Designing a minibinder against a bacterial EthD domain-containing protein

The binder covers a mostly helical surface of this EthD domain-containing protein, where acidic and basic side chains surround exposed leucines and a loop runs along one edge. All structures and binding outcomes here come from computer prediction, and none has been measured in an experiment.

Target sequence: MVKLIAFLKRKPDMTMEEFKQRWVYEHTKLSSQLPGLKGYRINIALPEQENDQPPIYDGTAELWWDSLEAMQASFASQIGKDAGADADLFADVRIHLYTEEYNIVPGPGEPPVITRS

Starting binder, 74 residues: SEAVREALEVFAKAERIARYYDPEVAARVLEYARRKALRILRESGVGNEELVEYFDESFRERARRVVAELRASQ

Computed backbone of the complex, before any changes:
């Protein structure tokens, strides 16, 4: 299983509330249909950051697929292309990090599991 | 020009994307696309304000048509 972490910054003329509305509540109606998707989470940056600095990114998305191949096929699909084009309307920066996830302590509401690297 | 082609392409893609959503969300998608397309035109230096207004009217009319079609299909 692979996990994509996407780092986003909103368009300069967009408020954080507009960005959150477009991304979390609207875009996800399309992006949740990505083929082969096994999990999907969005994190919105808190205004409180270390040293009273503004957040570096406005949020992250976490998306899971069974394999890197499945993820790449998902993005190459028509839904994948349309989801990317939609994101370009509200995000100024989208940086993708492909990861091999290690679950050290299960997240809230997850069964107790220790994942080996 | 390249800027006009790019602006038209941005809006045309948004018209396809808007159809994934209900009418209220579709209107917002098209509004953001219209703003982006107009920014491309203004930053390019290609046209005067009359040209920008012509495209703005065109984009608004196309947006209204898409939203009306989506409402009719509910």
């Amino acid at each position: 299983m692979v996990k994509l972490i996407a780092f986003l910054k909103r368009k300069p003329d967009m408020t954080m509330e507009e960005f959150k509305q477009r991304w979390v509540y609207e875009h996800t109606k399309l992006s949740s249909q990505l083929p082969g998707l096994k999990g999907y989470r969005i994190n919105i940056a808190l205004p409180e950051q270390e040293n009273d600095q503004p957040p570096i990114y406005d949020g992250t998305a976490e998306l899971w697929w069974d394999s890197l191949e499945a993820m790449q096929a998902s993005f190459a699909s028509q839904i994948g292309k349309d989801a990317g084009a939609d994101a370009d309307l509200f995000a100024d920066v989208r940086i993708h990090l492909y990861t091999e996830e290690y679950n050290i302590v299960p997240g809230p509401g997850e069964p107790p599991v220790i994942t080996r690297s | 020009s390249e800027a006009v082609r790019e602006a038209l392409e941005v809006f045309a893609k948004a018209e396809r994307i808007a159809r994934y959503y209900d009418p209220e969300v579709a209107a917002r998608v098209l509004e953001y696309a219209r703003r982006k397309a107009l920014r491309i035109l203004r930053e390019s230096g290609v046209g005067n304000e009359e040209l920008v207004e012509y495209f703005d009217e065109s984009f608004r009319e196309r947006a209204r048509r898409v939203v009306a079609e989506l409402r009719a299909s509910q």

Each round changes the running best, initially the starting binder, and is compared with it. Changed residues always belong to the binder, and the partners they touch belong to the target.

1. Binder Tyr21 lies against target Glu26, His27, Lys29 and Leu30 and hydrogen-bonds to Asp86, while Arg39 sits near the like-charged Lys11. What does Tyr21→Gln/Arg39→Asn do? Result: Predicted binding is much weaker, and the binder has no reliable placement. Losing the ring may cost more than easing the repulsion saves.

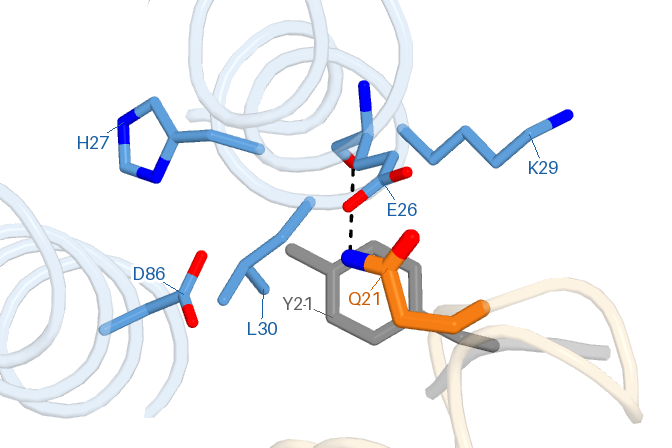
Tyr21→Gln beside target Glu26, His27, Lys29, Leu30 and Asp86, with the old side chain gray, the new one orange and target residues blue. These views use one predicted model apiece and draw its polar contacts as dashes; some don't hold up in repeat predictions, and the text doesn't count them.

2. In the binder's first helix, Arg16 forms a salt bridge with Asp82, Ile17 touches Asp82, Ala85 and Asp86, and Val10 has no steady partner. How does Val10→Ala/Arg16→Leu/Ile17→Leu fare? Result: The design is a poorer predicted binder, with an uncertain pose. Leucine cannot keep the salt bridge, which may contribute.

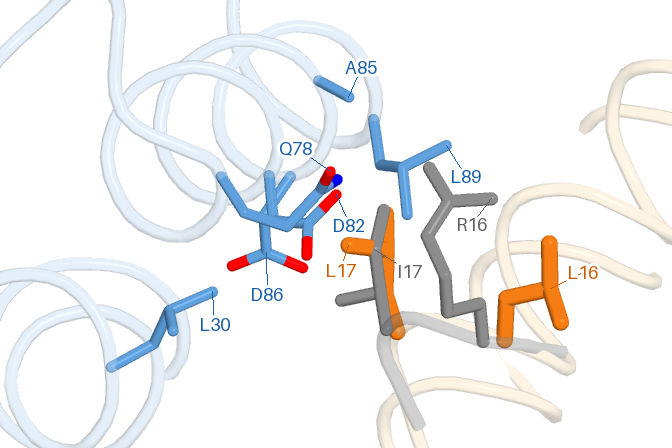
Arg16→Leu/Ile17→Leu near target Asp82, Ala85 and Asp86.

3. Binder Tyr20 rests on Leu30 and hydrogen-bonds to Asp82, and Arg28 pairs with Glu26. What follows from Tyr20→Phe/Arg28→Ala? Result: This variant is predicted to bind far worse. Its position is unresolved, but both changes remove groups that engaged target carboxylates, a plausible cause.

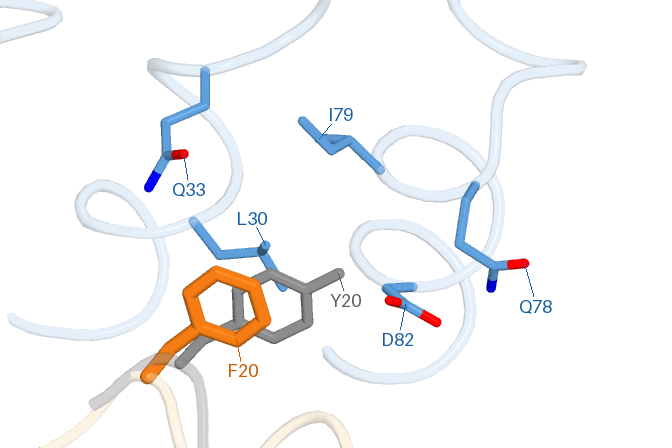
Tyr20→Phe near target Leu30, Gln78 and Asp82.

4. Binder Ile17 lies over Asp82, Ala85 and Asp86, and Asp22, in the binder's loop, forms a salt bridge with Lys29. What about Ile17→Ala/Asp22→Ser? Result: Predicted binding is weaker, and no dependable pose emerges. The smaller side chains probably give up both packing and charge pairing.

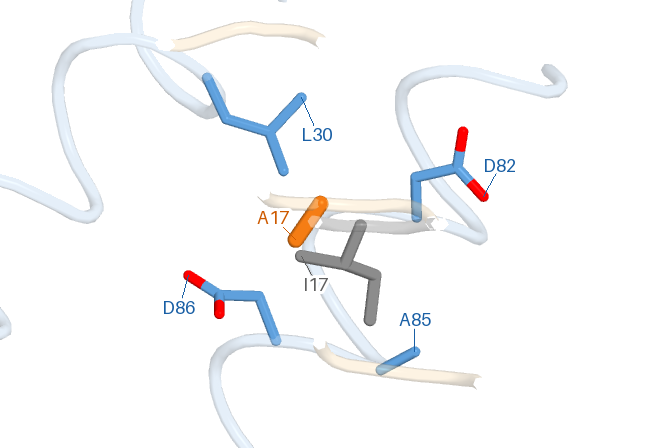
Ile17→Ala near target Asp82, Ala85 and Asp86.

5. The binder's loop residue Tyr21 reaches both Leu30 and Asp86, while Val29 in its second helix grazes Arg22, Asp86 and Leu89. What happens with Tyr21→Arg/Val29→Leu? Result: A much poorer predicted binder emerges, without a settled pose. Flexible, charged arginine may substitute badly for a flat ring beside target Lys29.

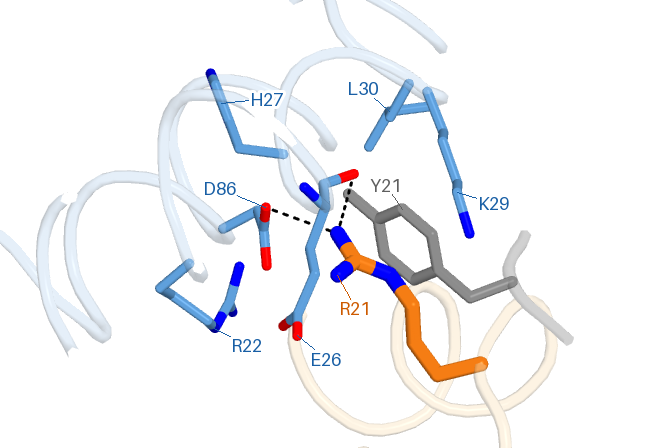
Tyr21→Arg among target Glu26, Lys29, Leu30 and Asp86.

6. Binder Tyr21 offers its hydroxyl to Asp86, Val29 brushes Leu89, and Ala33 rests against that leucine. How does Tyr21→Phe/Val29→Ser/Ala33→Gly compare? Result: It is predicted to bind worse, and its contacts are uncertain. The missing hydroxyl or a helix loosened by serine and glycine could be responsible.

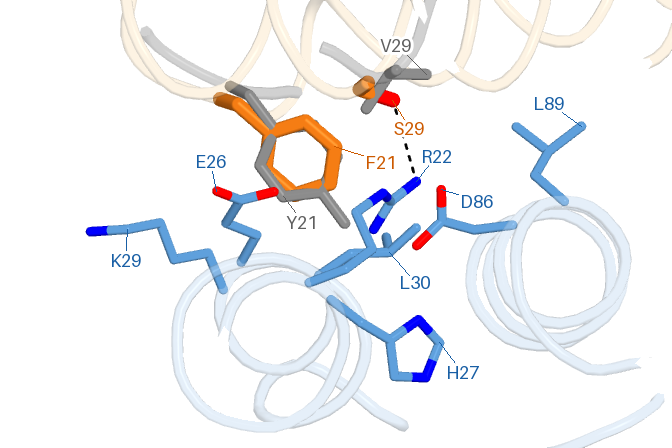
Tyr21→Phe/Val29→Ser near target Arg22, Leu30, Asp86 and Leu89.

7. Binder Tyr21 contacts Glu26, His27, Lys29, Leu30 and Asp86, whereas Arg64 and Leu70 in the third helix make no lasting contact. What does Tyr21→Thr/Arg64→Gly/Leu70→Tyr do? Result: Predicted binding is far weaker, with no clear docking position. Threonine is probably too short to replace tyrosine, and the other changes might disturb the fold.

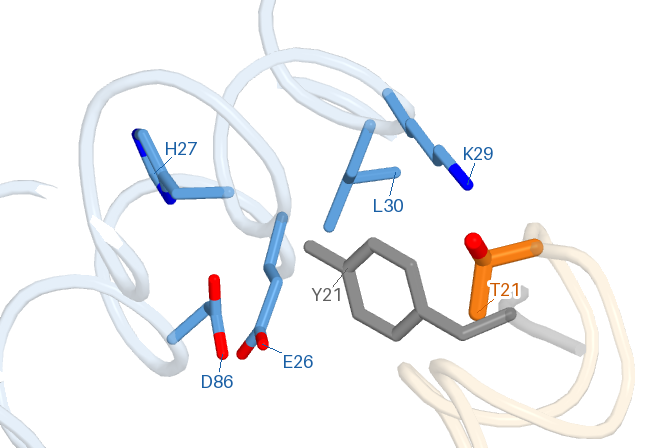
Tyr21→Thr beside target Glu26, His27, Lys29, Leu30 and Asp86.

8. Binder Tyr21 bonds to Asp86, Asp22 pairs with Lys29, and Ala33 touches Leu89. What comes of Tyr21→Ala/Asp22→Gly/Ala33→Gly? Result: The design is predicted to bind much worse and cannot be placed reliably. Trimming two adjacent side chains likely removes the loop's grip.

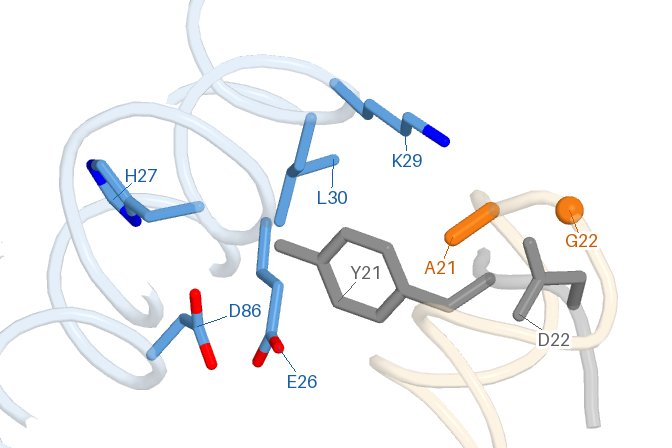
Tyr21→Ala/Asp22→Gly near target Glu26, Lys29, Leu30 and Asp86.

9. Binder Val25 touches Glu26, Tyr32 lies on Met14 and Arg22, and Glu53 has no regular partner. How does Val25→Glu/Tyr32→Arg/Glu53→Arg fare? Result: It is a poorer predicted binder, so the starting design remains the running best. The pose is uncertain, but like charges placed near target Glu26 and Arg22 may be repelled.

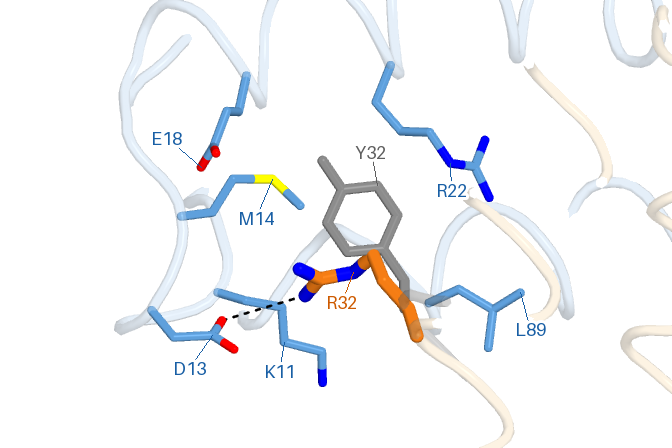
Tyr32→Arg near target Met14, Glu18 and Arg22.

10. Binder Tyr32 leans on Met14 and Arg22, while Ser73, near the chain's end, has no steady contact. What does Tyr32→His/Ser73→Ala do? Result: Predicted binding is stronger, and both changes enter the running best. His32 keeps the same partners and Ala73 gains none, so the contacts do not explain the improvement.

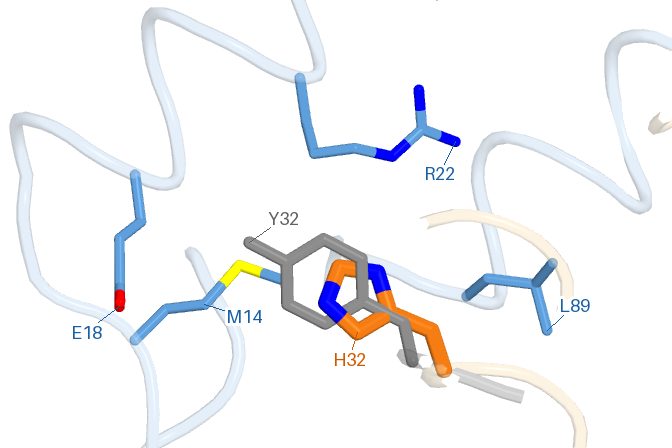
Tyr32→His near target Met14, Glu18, Arg22 and Leu89.

11. In the running best, Arg35 of the second helix forms a salt bridge with Asp13 in the target's loop. What follows from Arg35→Leu? Result: Predicted binding is about unchanged, and the change is not kept. Leu35 finds no steady partner and binder His32 loses Met14, suggesting that neither contact is essential here.

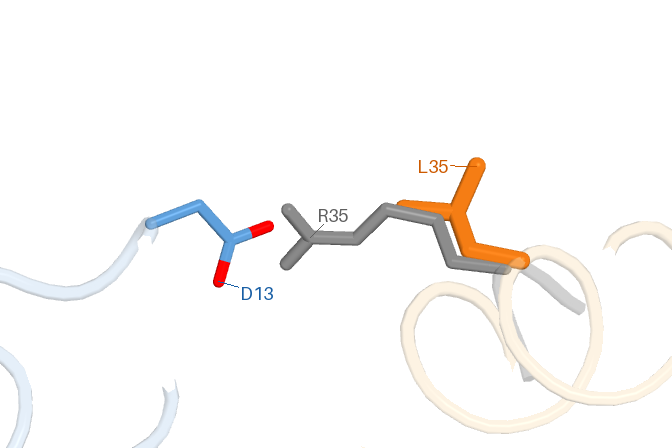
Arg35→Leu beside target Asp13.

12. Binder Val25 rests on Glu26, Val29 skims Arg22, Asp86 and Leu89, and Lys36 just reaches Asp88 and Leu89. What about Val25→Leu/Val29→Leu/Lys36→Thr? Result: This version is predicted to bind far worse. The leucines keep similar contacts, but Thr36 has none. Binder Lys13 gains Ala85, while His32 loses Met14 and Arg22 and Ala33 loses Leu89. The bulkier leucines may push the second helix away.

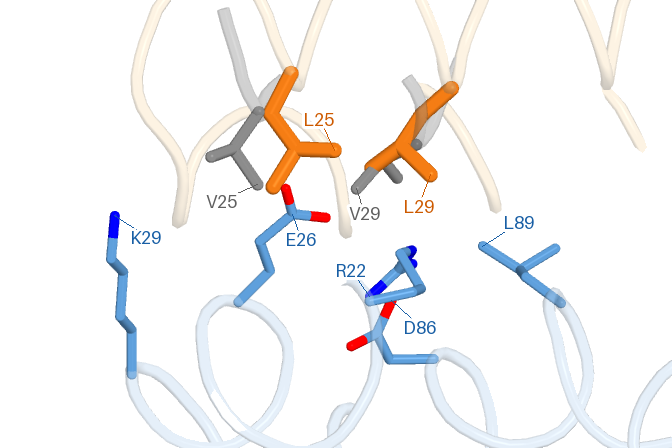
Val25→Leu/Val29→Leu near target Arg22, Glu26, Asp86 and Leu89.

13. Binder His32 sits against Met14 and Arg22. What happens with His32→Gln? Result: The design is a better predicted binder and becomes the running best. Gln32 trades that packing for a hydrogen bond to Arg22. Its neutral amide can accept a bond from arginine, which likely explains the gain.

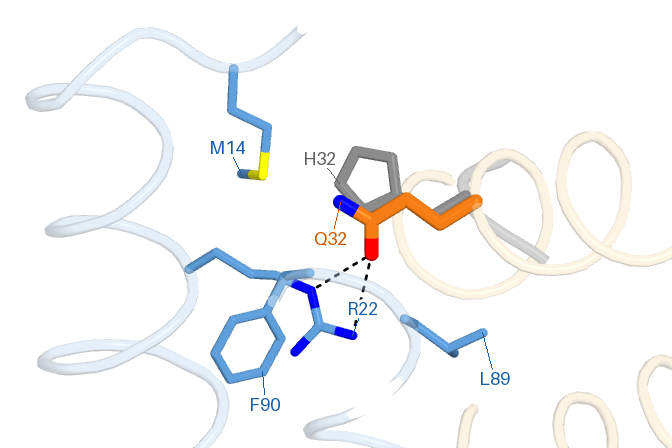
His32→Gln near target Met14, Arg22, Leu89 and Phe90.

14. Binder Gln32 hydrogen-bonds to Arg22, and Ala14 in the first helix has no stable target contact. How does Ala14→Gly/Gln32→Tyr compare? Result: Predicted binding is weaker. Tyr32 touches Met14, and Gly14 has no partner. The lost hydrogen bond may be the cost, although glycine could also destabilize its helix.

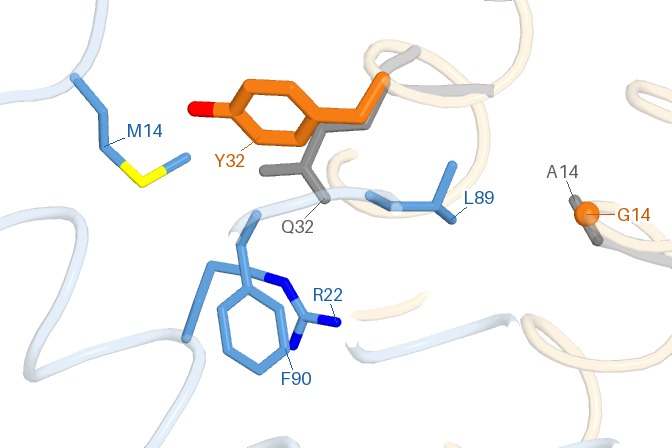
Ala14→Gly/Gln32→Tyr with target Met14, Arg22, Leu89 and Phe90.

15. The running best still has Gln32 bonded to Arg22, and its Leu51, in the third helix, makes no steady contact. What does Gln32→Tyr/Leu51→Phe do? Result: It yields a much poorer predicted binder. Tyr32 lies against Met14 and Arg22 without the hydrogen bond, and Phe51 stays off the target. The contacts leave the size of the drop unexplained.

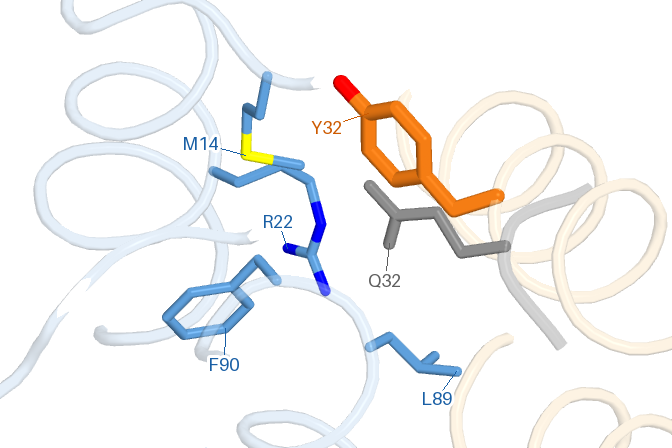
Gln32→Tyr near target Met14, Arg22, Leu89 and Phe90.

16. Binder Tyr21 and Gln32 hydrogen-bond to Asp86 and Arg22 respectively, while Tyr54 has no consistent partner. What comes of Tyr21→Phe/Gln32→Tyr/Tyr54→Ile? Result: Predicted binding is far weaker. Phe21 keeps its other neighbors but loses Asp86, and Tyr32 rests on Met14 and Arg22. Binder Ala33, Arg35 and Arg39 part from Leu89, Asp13 and Lys11 respectively. Losing the hydrogen bonds probably contributes, though Ile54 might also alter the fold.

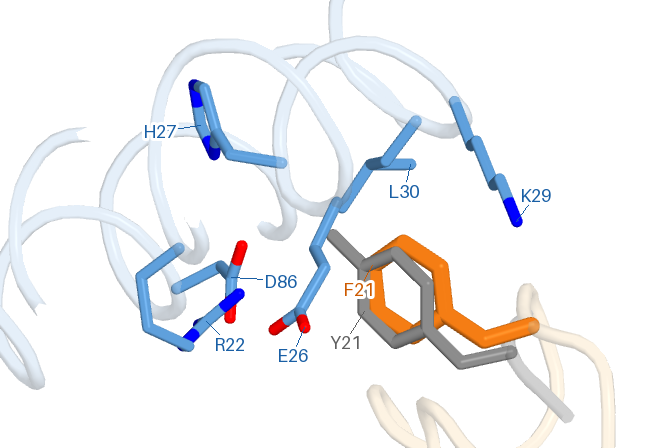
Tyr21→Phe among target Glu26, His27, Lys29, Leu30 and Asp86.

17. Binder Ala14 has no steady partner, Gln32 bonds to Arg22, and Lys36 lightly touches Asp88 and Leu89. How does Ala14→Gly/Gln32→Tyr/Lys36→Tyr fare? Result: It is predicted to bind better and becomes the running best. Tyr36 settles against Lys11 and Leu89, Tyr32 meets Met14, Glu18 and Arg22, and Gly14 grazes Leu89. Binder Lys13 gains Ala85 and Leu89 and Ile17 gains Leu89, while Tyr21 loses His27 and Ala33 loses Leu89. Only Lys36→Tyr separates this design from round 14, so it earns the credit in this setting. Its ring probably covers the exposed leucine while removing a positive charge near target Lys11.

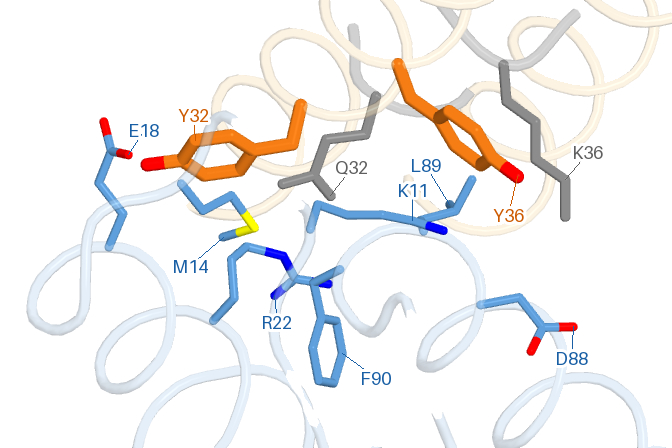
Gln32→Tyr/Lys36→Tyr near target Lys11, Met14, Glu18, Arg22 and Leu89.

The round 17 design is the overall best, a far better predicted binder than the start, with a confidently modelled interface. Position 32 has returned to tyrosine, so the net changes are Ala14→Gly/Lys36→Tyr/Ser73→Ala.

Final binder: SEAVREALEVFAKGERIARYYDPEVAARVLEYARRYALRILRESGVGNEELVEYFDESFRERARRVVAELRAAQ

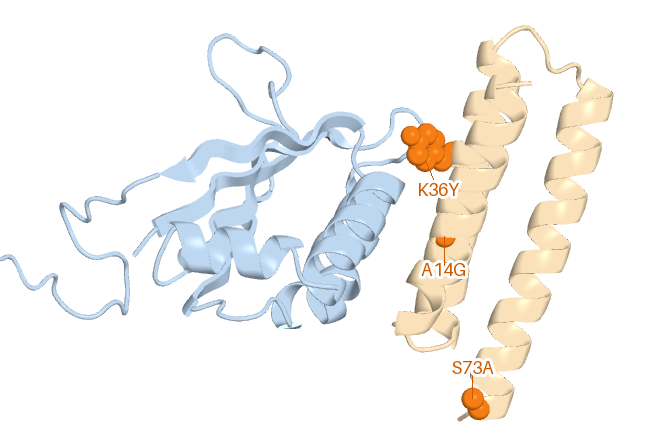
The final complex, with the target pale blue, the binder pale orange and side chains that differ from the start as orange spheres.

The predictions favor a binder that covers the target's Leu30 and Leu89 and pairs with the charges around them. Near Leu30, that means tyrosines at binder positions 20 and 21, whose hydroxyls reach target Asp82 and Asp86. Near Leu89, it means nonpolar Ile17 and an aromatic Tyr36, the best-supported addition. Binder Arg16, Asp22 and Arg28 supply opposite charges for target Asp82, Lys29 and Glu26, whereas Arg35 appears dispensable where tested. Position 32 depends on its surroundings: glutamine is favored alongside Lys36, but tyrosine is accommodated alongside Tyr36.

The predictions disfavor designs that replace Tyr21, strip the central salt bridges, enlarge both Val25 and Val29, or set like charges against target Glu26 and Arg22. These cautions come from combined changes, so the share of any single residue remains an inference.